# Substitutions in a nanobody against a Fournierella DUF3343 protein

The nanobody covers a patch formed by two helical segments and their neighbouring loops on a DUF3343 domain-containing protein from Fournierella. The surface mixes nonpolar side chains with acidic and polar ones. All structures here are modelled, and every verdict on binding is a prediction drawn from them, not a measurement.

Target sequence: MRPKQQRIVLAFSSTAAALEFESKAETAGFTGRLFPVPSSITAGCGLAWQESTEHSDALRLFLQEHDFGEVKWVEMLV

Starting nanobody: QVQLQESGGGLVQAGGSLRLSCAASGNIDLFAIMGWYRQAPGKEREFVAAINRRGNTLYADSVKGRFTISRDNAKNTVYLQMNSLKPEDTAVYYCASLPSGYWGQGTQVTVSS

In silico complex, binder last:
Amino acid sequence: MRPKQQRIVLAFSSTAAALEFESKAETAGFTGRLFPVPSSITAGCGLAWQESTEHSDALRLFLQEHDFGEVKWVEMLV
Amino acid sequence: QVQLQESGGGLVQAGGSLRLSCAASGNIDLFAIMGWYRQAPGKEREFVAAINRRGNTLYADSVKGRFTISRDNAKNTVYLQMNSLKPEDTAVYYCASLPSGYWGQGTQVTVSS
Repeated sequence: MRPKQQRIVLAFSSTAAALEFESKAETAGFTGRLFPVPSSITAGCGLAWQESTEHSDALRLFLQEHDFGEVKWVEMLV
Repeated sequence: QVQLQESGGGLVQAGGSLRLSCAASGNIDLFAIMGWYRQAPGKEREFVAAINRRGNTLYADSVKGRFTISRDNAKNTVYLQMNSLKPEDTAVYYCASLPSGYWGQGTQVTVSS
């Protein structure tokens, strides 16, 4: 088990939104992945995306470019 | 394969203006977010501005109100309009694709007092 790191966690309102996000984010060059949403986050589905904090600015602009529905942004150790 | 080519740098007096261009070619999927960074001698590279395909922008505080980033999606070209230039804006300016981190060769901007 690798040490936990501070990461950006995105939680989605539906599984469809999470899967669409994964597809588009990977194509755009983001290096994160889907994982089970942490219990501390209230979300509409059980999937969340974790991403390097180095990509915070790019990720914010990416979310403004696309419509993934309601997306929660939480920075936490994962 | 991605190529980024900056142009438009030069020498300008304080208070002057320059317009930088960045032509991007290759896999267009990696150009969703384009940005400008700069590096002055002896300093770390710093963020200047970024823009997505829809025209949403982000600026460093040090350039807000003076610099404007824009893009032409049909030409895959990103621009940086730099107004009210100051000597502290002197740096090599780099175009980058984000988050993938492809970079151009840089263009020198020198602002004399």

Numbering runs sequentially along each chain, not by an antibody scheme. Each variant is built on the best design so far, the incumbent, and compared with it.

## R53K

The binder's Arg53, in CDR2, rests against the target's helical Glu65. With lysine here, predicted affinity goes down. Lys53 keeps the charge but only grazes Glu65, suggesting that arginine's reach and broad guanidinium group matter.

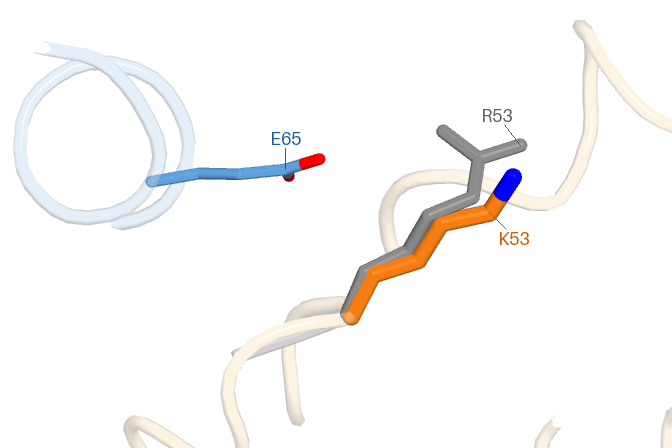
R53K beside target Glu65, with the old side chain gray, the new one orange and the target blue. Each close-up shows one of several predicted models, with close polar atoms joined by dashes; a bond that most other predictions lack is treated as absent in the text.

## P99I

The binder's Pro99, in CDR3, lies against target Gly29, Phe30, His55 and Ala58. The models read isoleucine as a probable loss in affinity. Ile99 keeps Gly29 and Phe30 and gains Ala28, but gives up His55 and Ala58. A branched chain apparently fits less well than the compact ring.

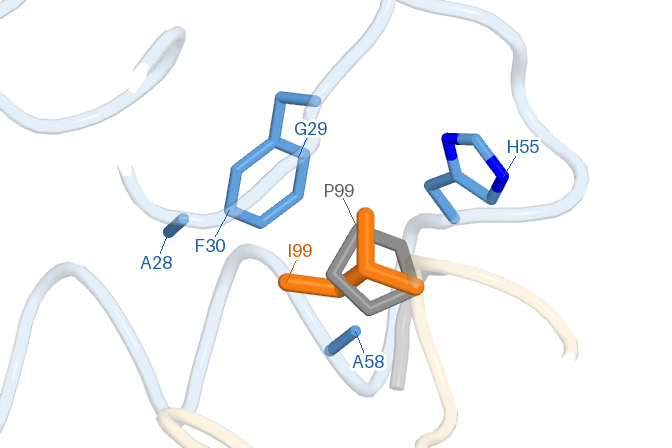
P99I with target Ala28, Gly29, Phe30, His55 and Ala58.

## N52Q

In CDR2, the binder's Asn52 hydrogen-bonds to the backbone of target Leu61 and contacts both that residue and Glu65. Put simply, glutamine is predicted to make the nanobody hold far less tightly. No reliable pose emerges. The extra methylene may carry the amide past its partner.

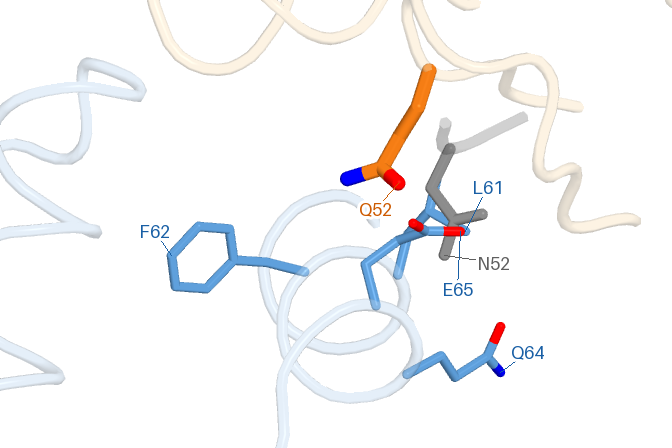
N52Q with target Leu61, Phe62, Gln64 and Glu65.

## R54G and P99N

The binder's Arg54, in CDR2, lies along target Glu65 and hydrogen-bonds to its backbone, while Pro99 covers the patch around target Phe30. With glycine and asparagine in their places, the modelled interaction is strongly disfavoured. The placement becomes uncertain, and the two effects cannot be separated.

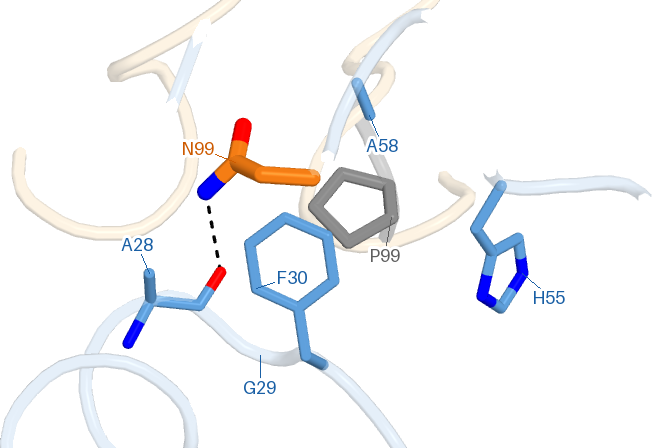
The P99N substitution with target Ala28, Gly29, Phe30, His55 and Ala58.

## I33M

The binder's Ile33, in CDR1, sits against Ala58, Leu61 and Phe62, a nonpolar face of a target helix. Against the methionine variant, the incumbent has a large predicted advantage. The variant finds no dependable pose. Methionine is also hydrophobic, so isoleucine's shorter, stiffer shape probably counts.

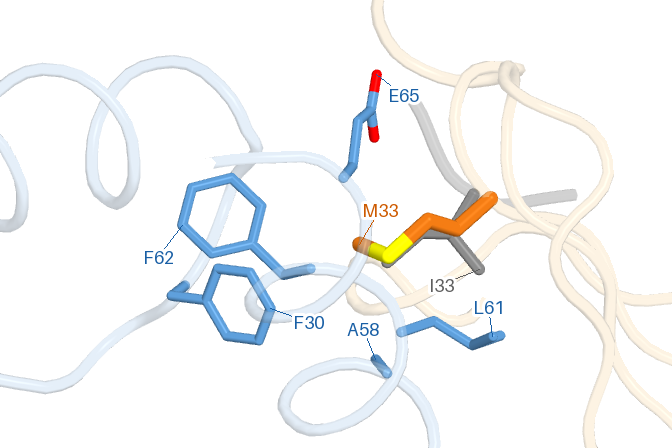
I33M with target Phe30, Ala58, Leu61, Phe62 and Glu65.

## L58M and P99D

The binder's Leu58, in CDR2, contacts target Asp57 and Leu61, and Pro99 meets the target's loops. With methionine and aspartate respectively, predicted affinity falls sharply. The models cannot settle on a complex. A charge against Phe30 could be costly, but neither substitution is isolated.

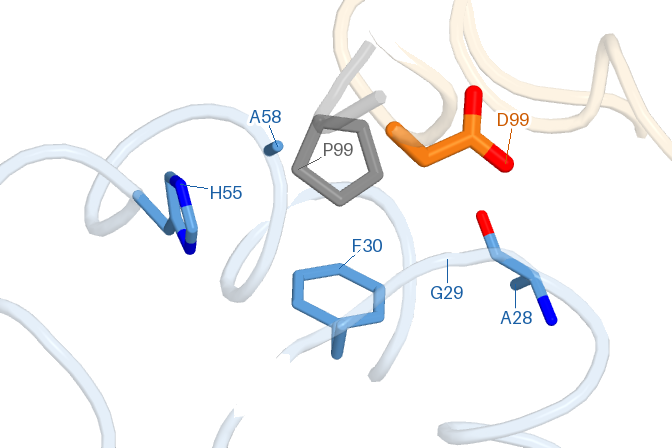
P99D, with the variant laid onto the earlier design's pose, near target Ala28, Gly29, Phe30, His55 and Ala58.

## R54Y

Tyrosine replaces the binder's Arg54, which bonds to the backbone of target Glu65. The computed reading is a large loss in affinity. No trustworthy pose remains. A rigid, neutral ring is presumably a poor substitute for a flexible cation beside this acidic residue.

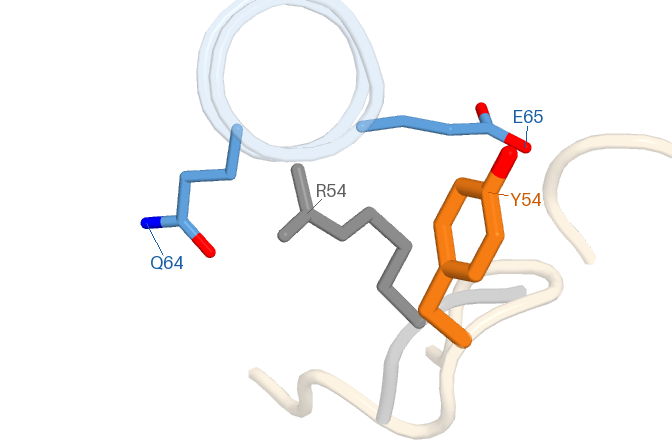
R54Y with target Gln64 and Glu65.

## N52H

Histidine replaces the binder's Asn52, the partner of target Leu61's backbone. The nanobody is expected to grip much more weakly, and its position is unresolved. Histidine and glutamine can both hydrogen-bond, yet both exceed asparagine in size, which points to a tight geometric requirement.

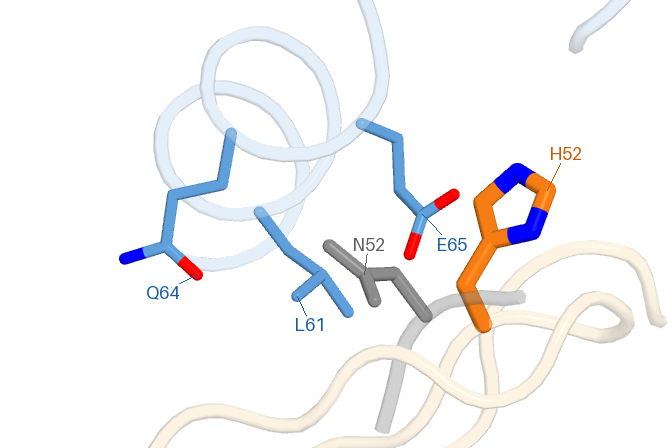
N52H with target Leu61, Gln64 and Glu65.

## R54K

Lysine replaces the binder's Arg54 alongside target Glu65. Under this variant, the modelled interaction is favoured. Lys54 preserves both the packing and the backbone hydrogen bond. Unlike tyrosine it remains flexible and positive, though the unchanged contacts do not explain its edge over arginine. R54K becomes the incumbent.

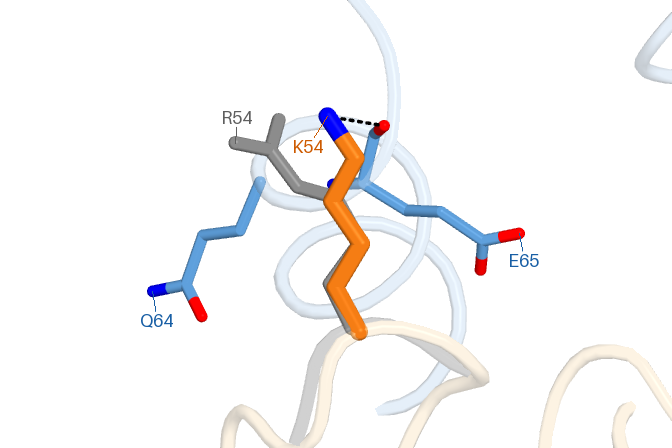
R54K with target Gln64 and Glu65.

## K54G and L98F

Glycine replaces the binder's Lys54 at target Glu65, and phenylalanine replaces CDR3's Leu98, which brushes target Ala28 and Ala58. The predicted advantage goes to the incumbent by a wide margin. The variant has no credible pose. Both variants with Gly54 fare badly, but each carries a second substitution, so glycine's share is unknown.

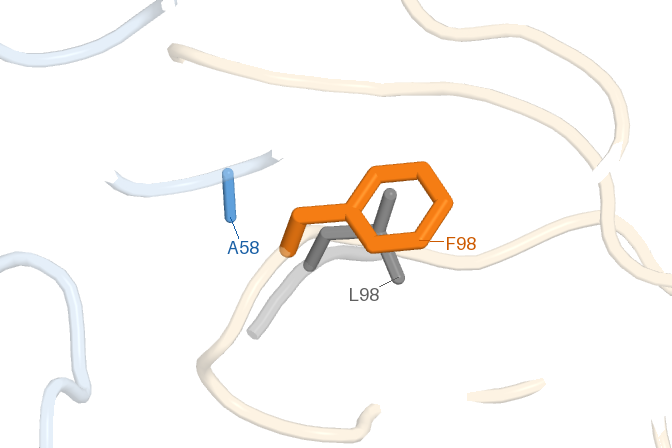
The L98F substitution beside target Ala58.

## S100A

The binder's Ser100, in CDR3, makes no lasting contact with the target. With alanine, predicted affinity is essentially flat. Ala100 only skims target Gly29, and the lost hydroxyl seems dispensable. The incumbent stays.

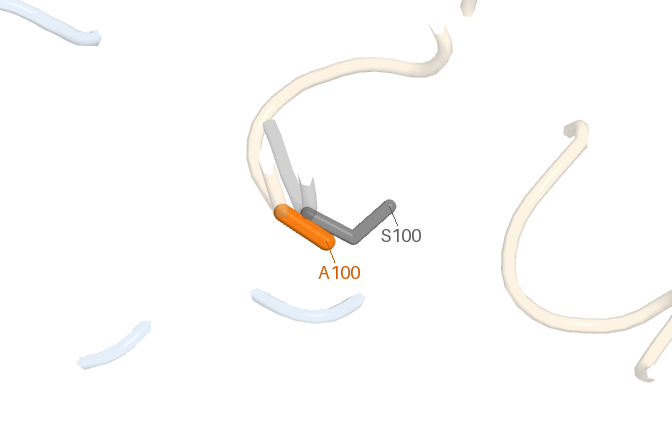
S100A, with no target residue close enough to be drawn.

## A32G

The binder's Ala32, in CDR1, lightly touches target Ala28 and Glu65. The models suggest glycine makes no real difference to affinity. Gly32 retains only the faint contact with Glu65, so the methyl group probably contributes little. The substitution is not kept.

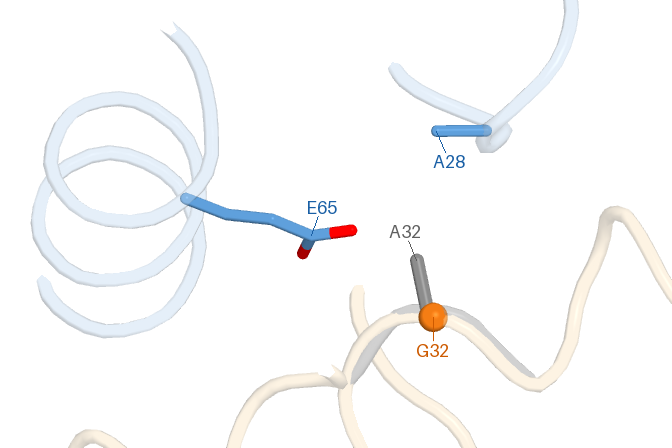
A32G with target Ala28 and Glu65.

## P99H

In the incumbent, the binder's Pro99 rests on target Gly29, Phe30 and His55. Histidine is predicted to loosen the hold greatly. Yet His99 contacts target Gly29, Phe30 and Ala58, hydrogen-bonds to the backbone of Ala28, and bonds through its own backbone to His55. These contacts do not explain the loss; proline's restraint on the loop may be worth more than the added bonds.

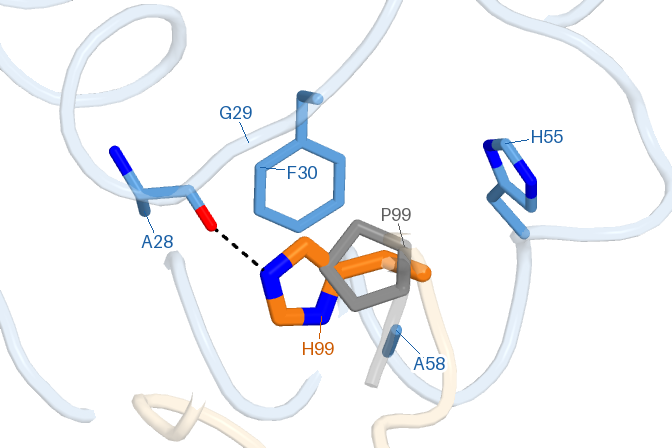
P99H with target Ala28, Gly29, Phe30, His55 and Ala58.

## P99F

Phenylalanine replaces the binder's Pro99 against the same target loops. The computed interaction is heavily disfavoured, and no convincing pose forms. As with isoleucine, hydrophobicity is evidently not enough: the site seems to suit proline's small size and rigidity.

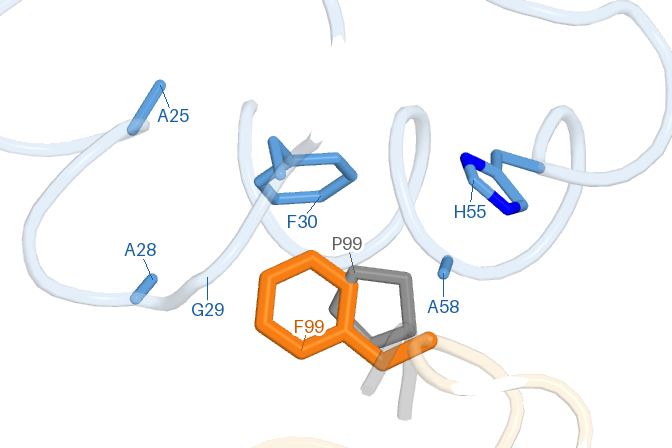
P99F with target Ala25, Ala28, Gly29, Phe30, His55 and Ala58.

## I28P

The binder's Ile28, in CDR1, has no persistent target contact. With proline here, the predicted advantage goes to the variant. Pro28 also stays clear of the target, so contacts offer no explanation. It may stiffen the loop beside the binder's Asp29, which rests on target Thr27. The incumbent now carries I28P and R54K.

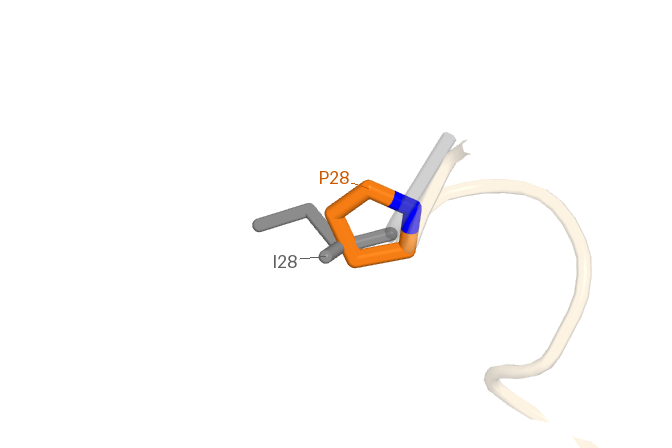
I28P, with no target residue near enough to be drawn.

## T57Y

The binder's Thr57, in CDR2, just reaches target Leu61. With tyrosine, predicted affinity stays about level. Tyr57 makes the same marginal contact, suggesting that its ring finds no useful surface. The incumbent stands.

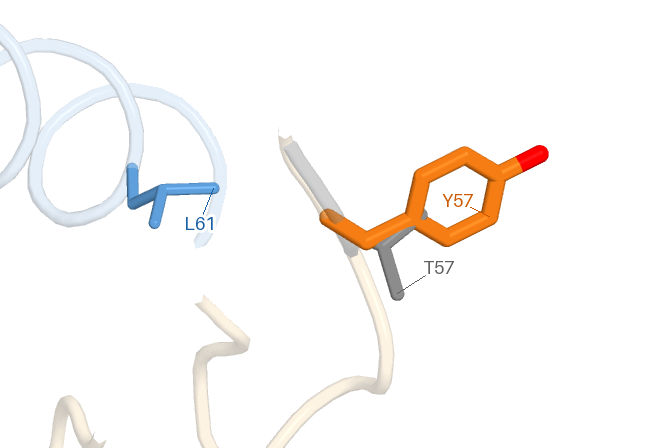
T57Y beside target Leu61.

## F31R and S100A

Arginine replaces the binder's Phe31 in CDR1, and alanine replaces Ser100 in CDR3; neither old residue contacts the target consistently. The models indicate a probable gain in affinity. Arg31 makes no stable contact and Ala100 grazes target Gly29, which does not account for the gain. S100A alone was neutral on an earlier incumbent, hinting at a role for Arg31, perhaps through long-range attraction to the acidic target. F31R is not tested alone, however, and both substitutions are carried forward.

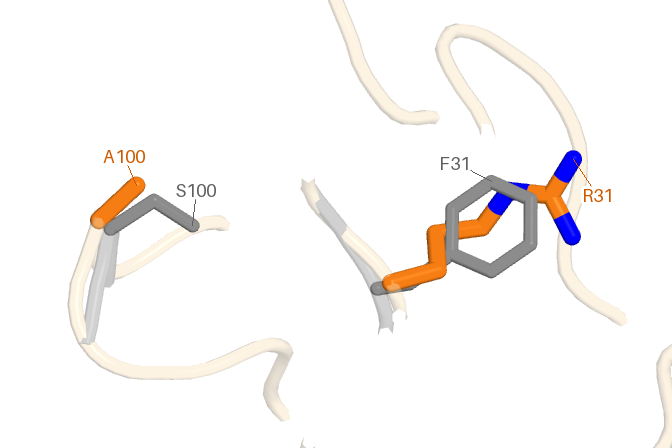
F31R and S100A, with no target residue close enough to be drawn.

## The resulting design

The best design combines I28P, F31R, R54K and S100A. Its predicted binding is far better than that of the starting nanobody, and its interface is modelled with confidence. The binder's Arg53, though unchanged, now forms a salt bridge and a backbone hydrogen bond with target Glu65.

Final nanobody: QVQLQESGGGLVQAGGSLRLSCAASGNPDLRAIMGWYRQAPGKEREFVAAINRKGNTLYADSVKGRFTISRDNAKNTVYLQMNSLKPEDTAVYYCASLPAGYWGQGTQVTVSS

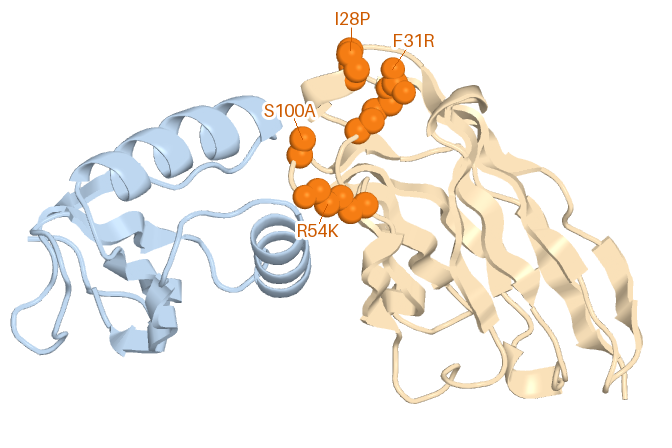
The final complex, with the target pale blue, the binder pale orange and the side chains that differ from the start as orange spheres.

## What this target wants from a binder

Around target Glu65, the predictions favour flexible, positive side chains: arginine at binder position 53 and lysine at 54. They favour the short amide of binder Asn52 at the backbone of target Leu61, branched Ile33 on the nonpolar helix face, and compact Pro99 against target Gly29, Phe30 and His55. The binder's Asp29, Asn56 and Leu58 complete the interface at target Thr27, Gln64 and Asp57 respectively, although their preferences are not individually tested.

The predictions argue against larger residues at binder positions 52 and 99, methionine at 33, lysine at 53 and tyrosine at 54, even where a substitution looks conservative or adds hydrogen bonds. The substitutions tried singly at 32, 57 and 100 matter little. Just outside the contact surface, the models favour Pro28, and Arg31 together with Ala100, so the loops that support the interface deserve attention too.